# Swaps in a nanobody against a cyclic nucleotide-binding domain

The target is a cyclic nucleotide-binding domain-containing protein from Limnohabitans.

Target sequence: MSSTFDEIKLEEGQILFKAGEPADKLYFIQSGTIRMADKNTGAVFATLKEGDSFGEQAMLQGGIRGATALAGEGTVLLEITAEGLRGLLKTASPILTAVFEAMMLQQNMQNALRTKA

Starting nanobody, numbered sequentially rather than by an antibody scheme: QVQLQESGGGLVQAGGSLRLSCAASGNISRIDYMGWYRQAPGKEREFVASILRNGLTFYADSVKGRFTISRDNAKNTVYLQMNSLKPEDTAVYYCAVQLLYRDYDIIPPEYWGQGTQVTVSS

In silico complex, binder last:
Amino acid sequence: MSSTFDEIKLEEGQILFKAGEPADKLYFIQSGTIRMADKNTGAVFATLKEGDSFGEQAMLQGGIRGATALAGEGTVLLEITAEGLRGLLKTASPILTAVFEAMMLQQNMQNALRTKA
Amino acid sequence: QVQLQESGGGLVQAGGSLRLSCAASGNISRIDYMGWYRQAPGKEREFVASILRNGLTFYADSVKGRFTISRDNAKNTVYLQMNSLKPEDTAVYYCAVQLLYRDYDIIPPEYWGQGTQVTVSS
Repeated sequence: MSSTFDEIKLEEGQILFKAGEPADKLYFIQSGTIRMADKNTGAVFATLKEGDSFGEQAMLQGGIRGATALAGEGTVLLEITAEGLRGLLKTASPILTAVFEAMMLQQNMQNALRTKA
Repeated sequence: QVQLQESGGGLVQAGGSLRLSCAASGNISRIDYMGWYRQAPGKEREFVASILRNGLTFYADSVKGRFTISRDNAKNTVYLQMNSLKPEDTAVYYCAVQLLYRDYDIIPPEYWGQGTQVTVSS
């Protein structure tokens, strides 16, 4: 059985995912950075660093990436599939899983309402 | 500190072509994002096209298929090839860049050129 979290090493400037792609995995930054680039212009609007996590759109049915993610120098991520995380959550608590999913849905709706142009 | 010099604007007939250039100078070793914006009289500035150091490109819907962005990293210069020009493309075109920083807490500041006029007559 493979690990729930896979380690991924990225080269500087490497594209992790592009805006509009289906979201199926979440990430945790062990070292380095991830730059988030605007889906329409490519301008960087956020830089994520060691200790940050991202990719929560993967937890939603039909979730898509809202930005393009580019690796900085020395970037190492931990990766988990949405199914893997759901499995861990279900083992821990079905109620916690339901609350987590409801919170992610609410946050994604708020983000869509604010960023829809 | 980065200085940007646009060139290549002018007057052209509808259906014609122009090629804009923007050369960056100053402390430029870390330029990542290079892009073009435009502003027509009485309108807000709008995005046209951009290109990252890794070659990834972005285009506004209104210019897809007609405009092509490219860059020469050795010259720190970005180009915008504008074909099949329409009167609606008339605007001042601005070059913009972002530097690639190692500081994880900074949103990269944008640097802007002074603009070059493009006028497309019918």

Every structure and outcome below is a computed prediction, untested by experiment.

## Y33R and L100P

Q: What happens when the nanobody takes Y33R in CDR1 and L100P in CDR3?

A: The pair is predicted to diminish binding sharply. In the parent, the best design so far, Y33 rests on target G42 and A43, and L100 on target R35. The variant has no reliable pose. Arginine may suit that small, uncharged patch poorly, and proline may distort CDR3, but this step cannot separate them.

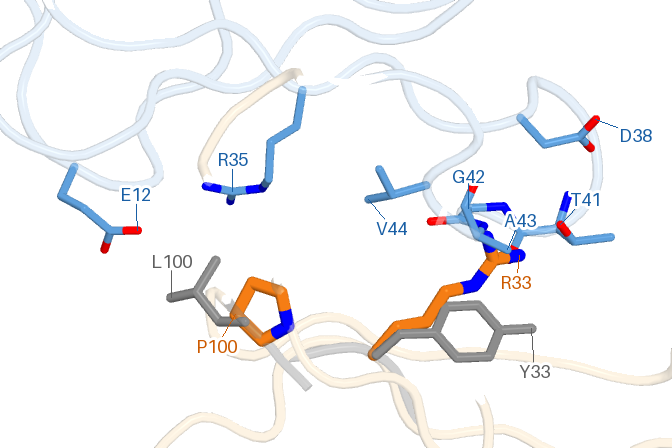
Y33R and L100P on the parent's pose, with old side chains gray, new ones orange, and target residues, including R35, G42 and A43, blue. Only one of the repeated predictions is pictured each time, with dashes for its possible hydrogen bonds; the description keeps to bonds found in a majority of the models.

## F58Y

Q: How does F58Y, which adds a hydroxyl in CDR2, fare?

A: Predicted binding is greatly diminished. The parent's F58 lies against target loop residues N40, T41 and G42, whereas the variant cannot be placed with confidence. The hydroxyl may lack room or a hydrogen-bond partner there.

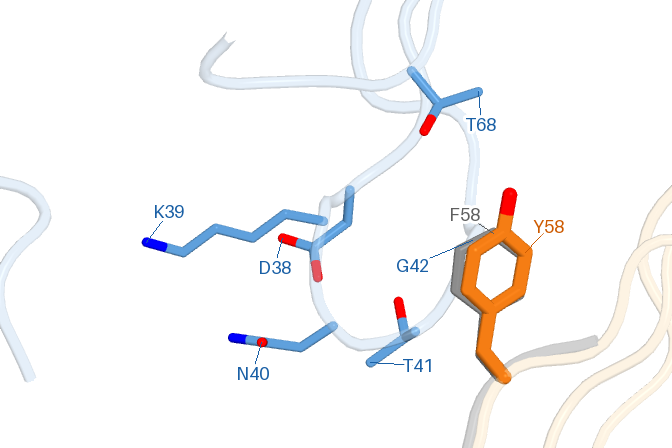
F58Y overlaid on the parent's pose beside target N40, T41 and G42.

## Y33M and Q98I

Q: What follows from Y33M in CDR1 with Q98I in CDR3?

A: Together they are expected to diminish binding severely. Y33 normally covers target G42 and A43, while Q98 touches A43 and hydrogen-bonds to the target's V44 backbone. No dependable pose emerges afterward. Methionine lacks the flat ring and isoleucine's side chain cannot hydrogen-bond, so either could be responsible.

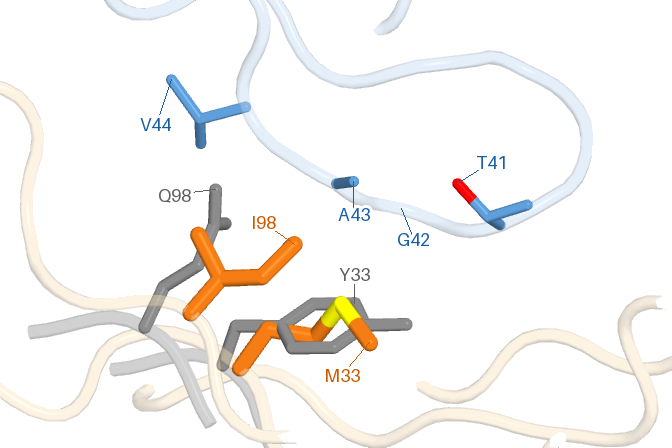
Y33M and Q98I with target T41 through V44.

## F58L

Q: What does F58L in CDR2 do?

A: It diminishes modelled binding by a wide margin. The ring's packing against target N40 through G42 gives way to an uncertain pose. Since tyrosine also fares badly, this site seems to prefer a flat, wholly nonpolar side chain.

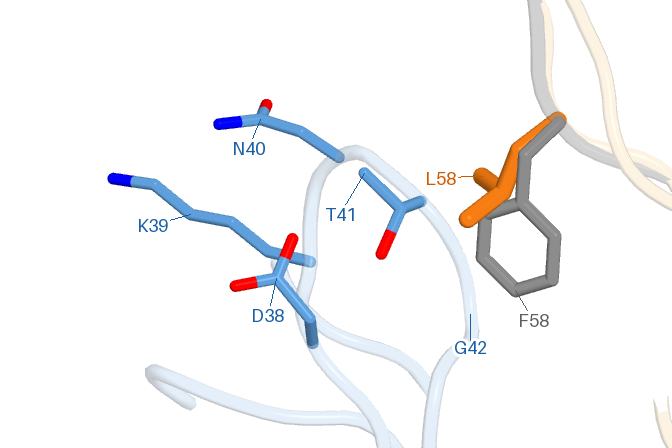
F58L placed on the parent's pose near target D38 through G42.

## R53N and P108L

Q: How do R53N in CDR2 and P108L in CDR3 affect the design?

A: This step is predicted to diminish binding heavily. The parent's R53 forms a salt bridge with target E12, and P108 sits against target V44. The variant, with no convincing pose, loses both a charge and a backbone restraint, and either might matter.

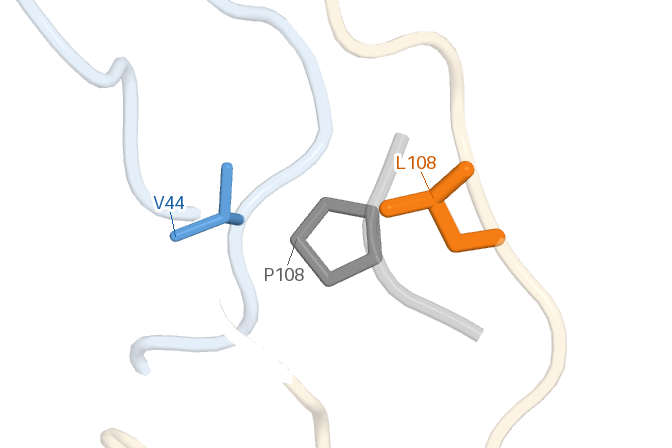
P108L superimposed on the parent's pose by target V44.

## L56R and D105E

Q: What comes of L56R in CDR2 with D105E in CDR3?

A: Computed binding is diminished, and the nanobody docks differently. Before, L56 touches target I15 and D105 forms a salt bridge with target K49. Now R56 pairs with target E79 and hydrogen-bonds to target Y27, but lies near the like charge of target K25. E105 makes a backbone-to-backbone hydrogen bond with target V44. New polar contacts need not add up to a better interface.

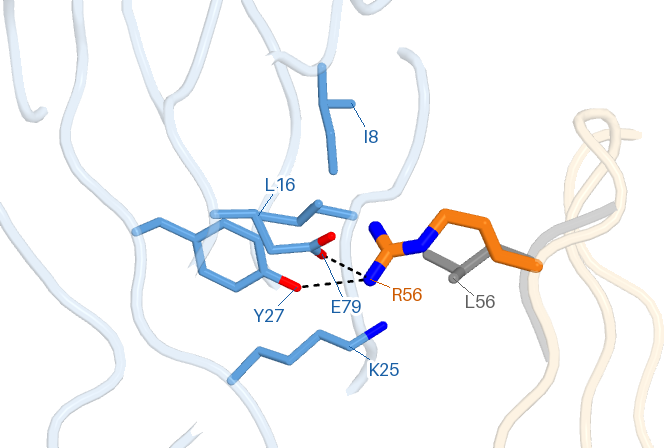
L56R, with the old binder laid onto the new pose, near target K25, Y27 and E79.

## L56F and D105F

Q: What if the same positions take L56F and D105F?

A: These swaps are predicted to diminish binding. F56 keeps target I15 and reaches target K18, and binder F58 picks up target K39. F105, however, trades the salt bridge with target K49 for a graze of T47. A largely exposed hydrophobic ring may outweigh the added packing, though neither swap is tested alone.

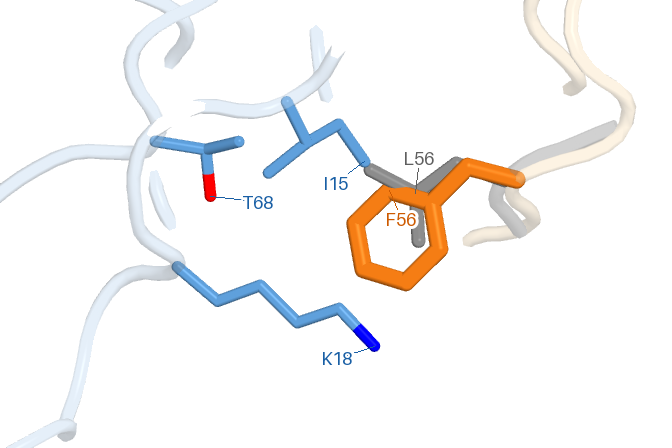
L56F beside target I15, K18 and T68.

## Y33K and P108L

Q: Where do Y33K in CDR1 and P108L in CDR3 lead?

A: They lead to much diminished predicted binding. Y33 and P108 cover target G42 through V44 in the parent, and the variant finds no trustworthy pose. Flexible side chains may fit this loop less well than the rings they replace.

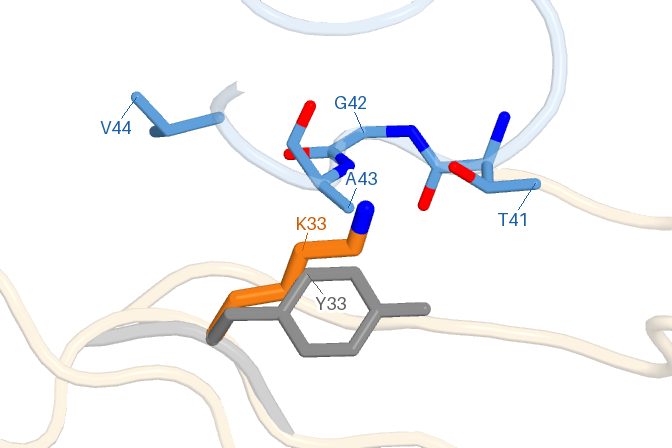
Y33K on the parent's pose, next to target T41 through V44.

## R30S

Q: What is the effect of R30S in CDR1?

A: The swap is predicted to boost binding, and it is carried forward into the parent. Neither arginine nor serine holds a lasting contact with the target, so the contacts do not explain the gain.

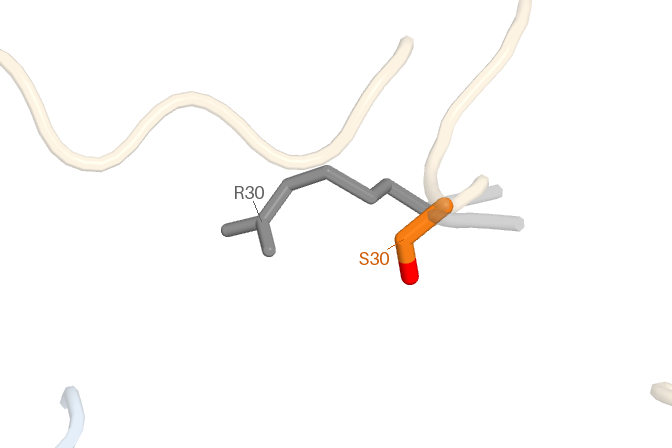
R30S, with no target residue near enough to draw.

## Q98W and D105Y

Q: How does the parent respond to Q98W and D105Y in CDR3?

A: Its modelled binding is strongly diminished, leaving no credible pose. Tryptophan may crowd target A43 and forfeit Q98's hydrogen bond to the target's V44 backbone. D105 has no persistent contact in this parent, which points toward Q98W without proving it responsible.

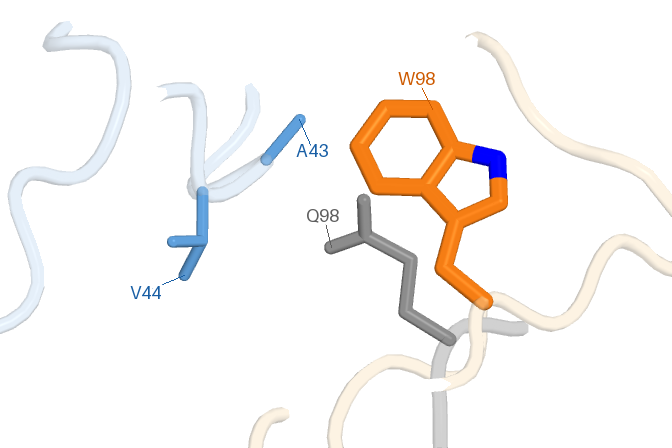
Q98W alongside target A43 and V44.

## L100P

Q: What does L100P in CDR3 do alone?

A: It is expected to diminish binding substantially. Leucine leans on target R35, whereas proline keeps no stable contact, and binder N54 loses its hydrogen bond to the target's G13 backbone. New contacts from binder L52, F58 and Y101 to target G42, K39 and T33, respectively, do not compensate. Proline may reshape CDR3 and shift the wider interface.

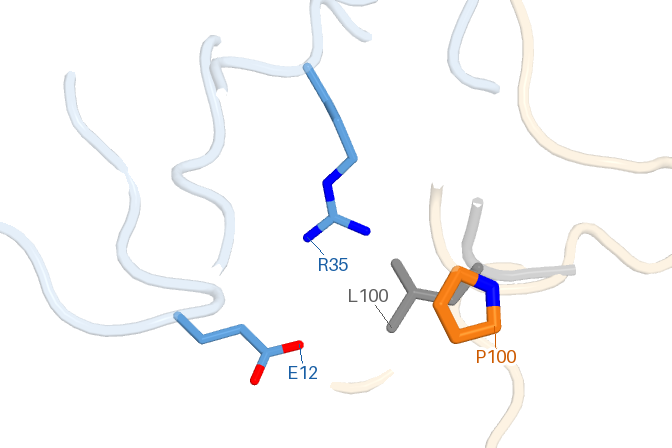
L100P with target E12 and R35.

## L56F and F58L

Q: What results from pairing L56F and F58L in CDR2?

A: The exchange diminishes predicted binding steeply. L56 on target I15 and F58 on the target loop around T41 give way to no clear pose. F58L alone does similar harm earlier, suggesting that a ring at 56 cannot replace the one at 58.

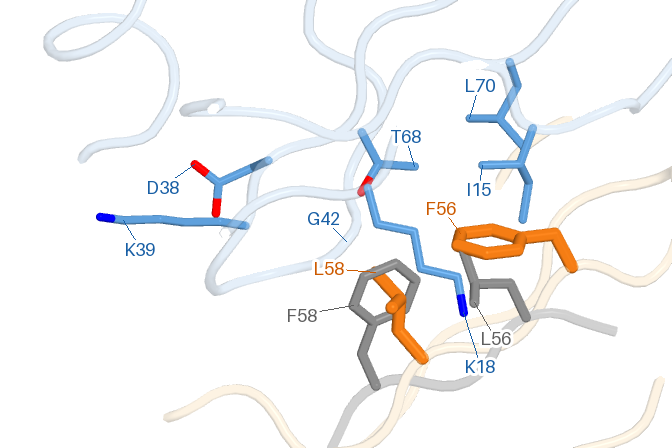
L56F and F58L near target I15, K18, K39 and G42.

## L52F and E110I

Q: How do L52F in CDR2 and E110I in CDR3 turn out?

A: They are predicted to boost binding, and both join R30S in the parent. L52 only brushes target G42 and L70, while F52 settles against A37, G42, V44 and L70, plausibly filling a nonpolar gap between the target's strands and loop. Binder Y33 gains packing and a backbone hydrogen bond at target T41, although F58 leaves target N40.

E110 scarcely reaches target A43, and I110 has no regular contact. The ring therefore looks the likelier cause, but removing the charge could also contribute.

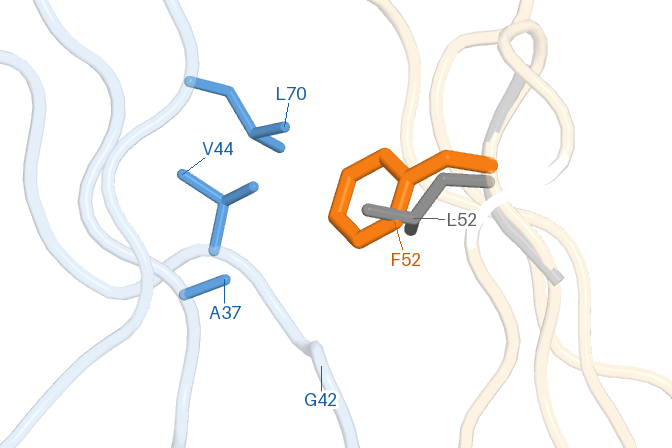
L52F among target A37, G42, V44 and L70.

## P108L

Q: What happens with P108L in CDR3 by itself?

A: Computed binding is greatly diminished. Both proline and leucine lie against target V44, so the contacts offer no explanation. Proline may help by holding CDR3 in shape.

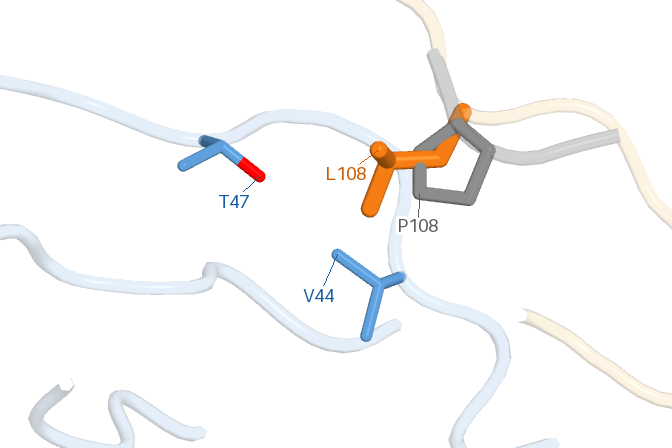
P108L near target V44 and T47.

## F52A

Q: How does F52A in CDR2 change things?

A: It is predicted to diminish binding drastically, and the pose becomes uncertain. A methyl group probably cannot span target A37, G42, V44 and L70 as the ring does, which supports a need for nonpolar bulk here.

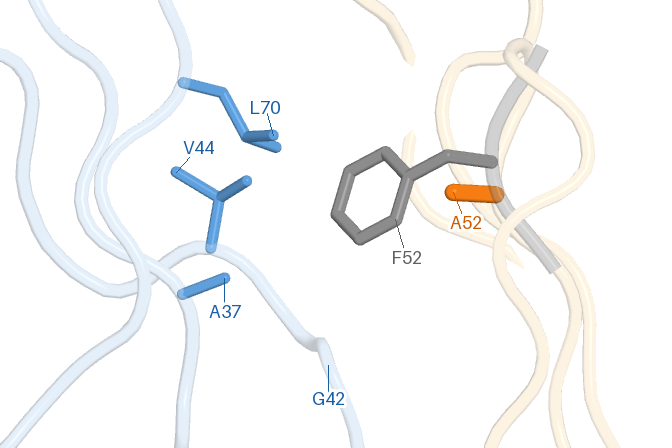
F52A facing target A37, G42, V44 and L70.

## D105S

Q: What does D105S in CDR3 bring?

A: Predicted binding is essentially unchanged, and the parent keeps D105. Neither residue engages the target consistently, so the charge seems dispensable in this parent.

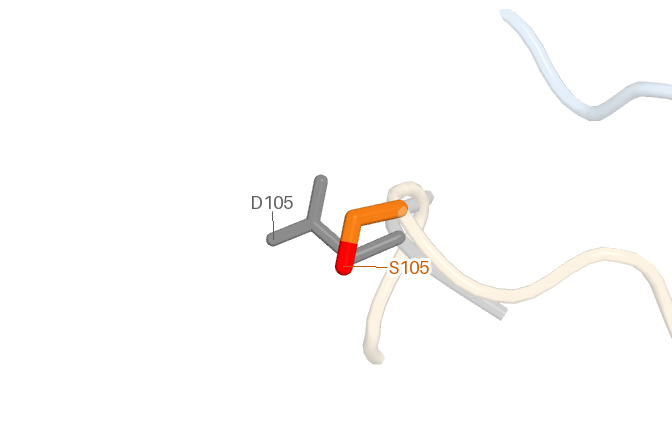
D105S, with no target residue within drawing range.

## The resulting design

The best design carries R30S, L52F and E110I. Together they are predicted to boost binding greatly over the start, with moderate confidence in the modelled interface.

Final sequence: QVQLQESGGGLVQAGGSLRLSCAASGNISSIDYMGWYRQAPGKEREFVASIFRNGLTFYADSVKGRFTISRDNAKNTVYLQMNSLKPEDTAVYYCAVQLLYRDYDIIPPIYWGQGTQVTVSS

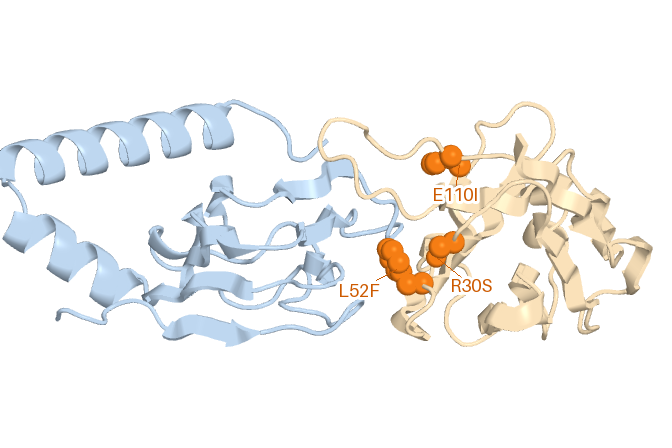
The final complex, with the target pale blue, the binder pale orange and side chains that differ from the start as orange spheres.

## What this target wants

The predictions favor a close fit around the target's K39 to V44 loop. On the binder, that means phenylalanine at 52 to reach target A37 and L70 as well, and phenylalanine at 58 rather than tyrosine or leucine. Binder Y33 and Q98 combine packing with hydrogen bonds to the loop's backbone, though both are swapped only in pairs. CDR3 does best with leucine at 100 against target R35 and proline at 108 against target V44.

Binder D32 forms a salt bridge with target R35, F47 and S50 hold target T41, and N54 bonds to the target's G13 backbone, all untested by swaps. Binder L56 rests on target I15, and neither replacement helps in the pairs tried.

The predictions argue against shrinking the interface rings, adding proline at 100 or removing it at 108, and trading the pose for new polar contacts. Outside the steady contacts, they accept serine at binder position 105 and prefer it to arginine at 30.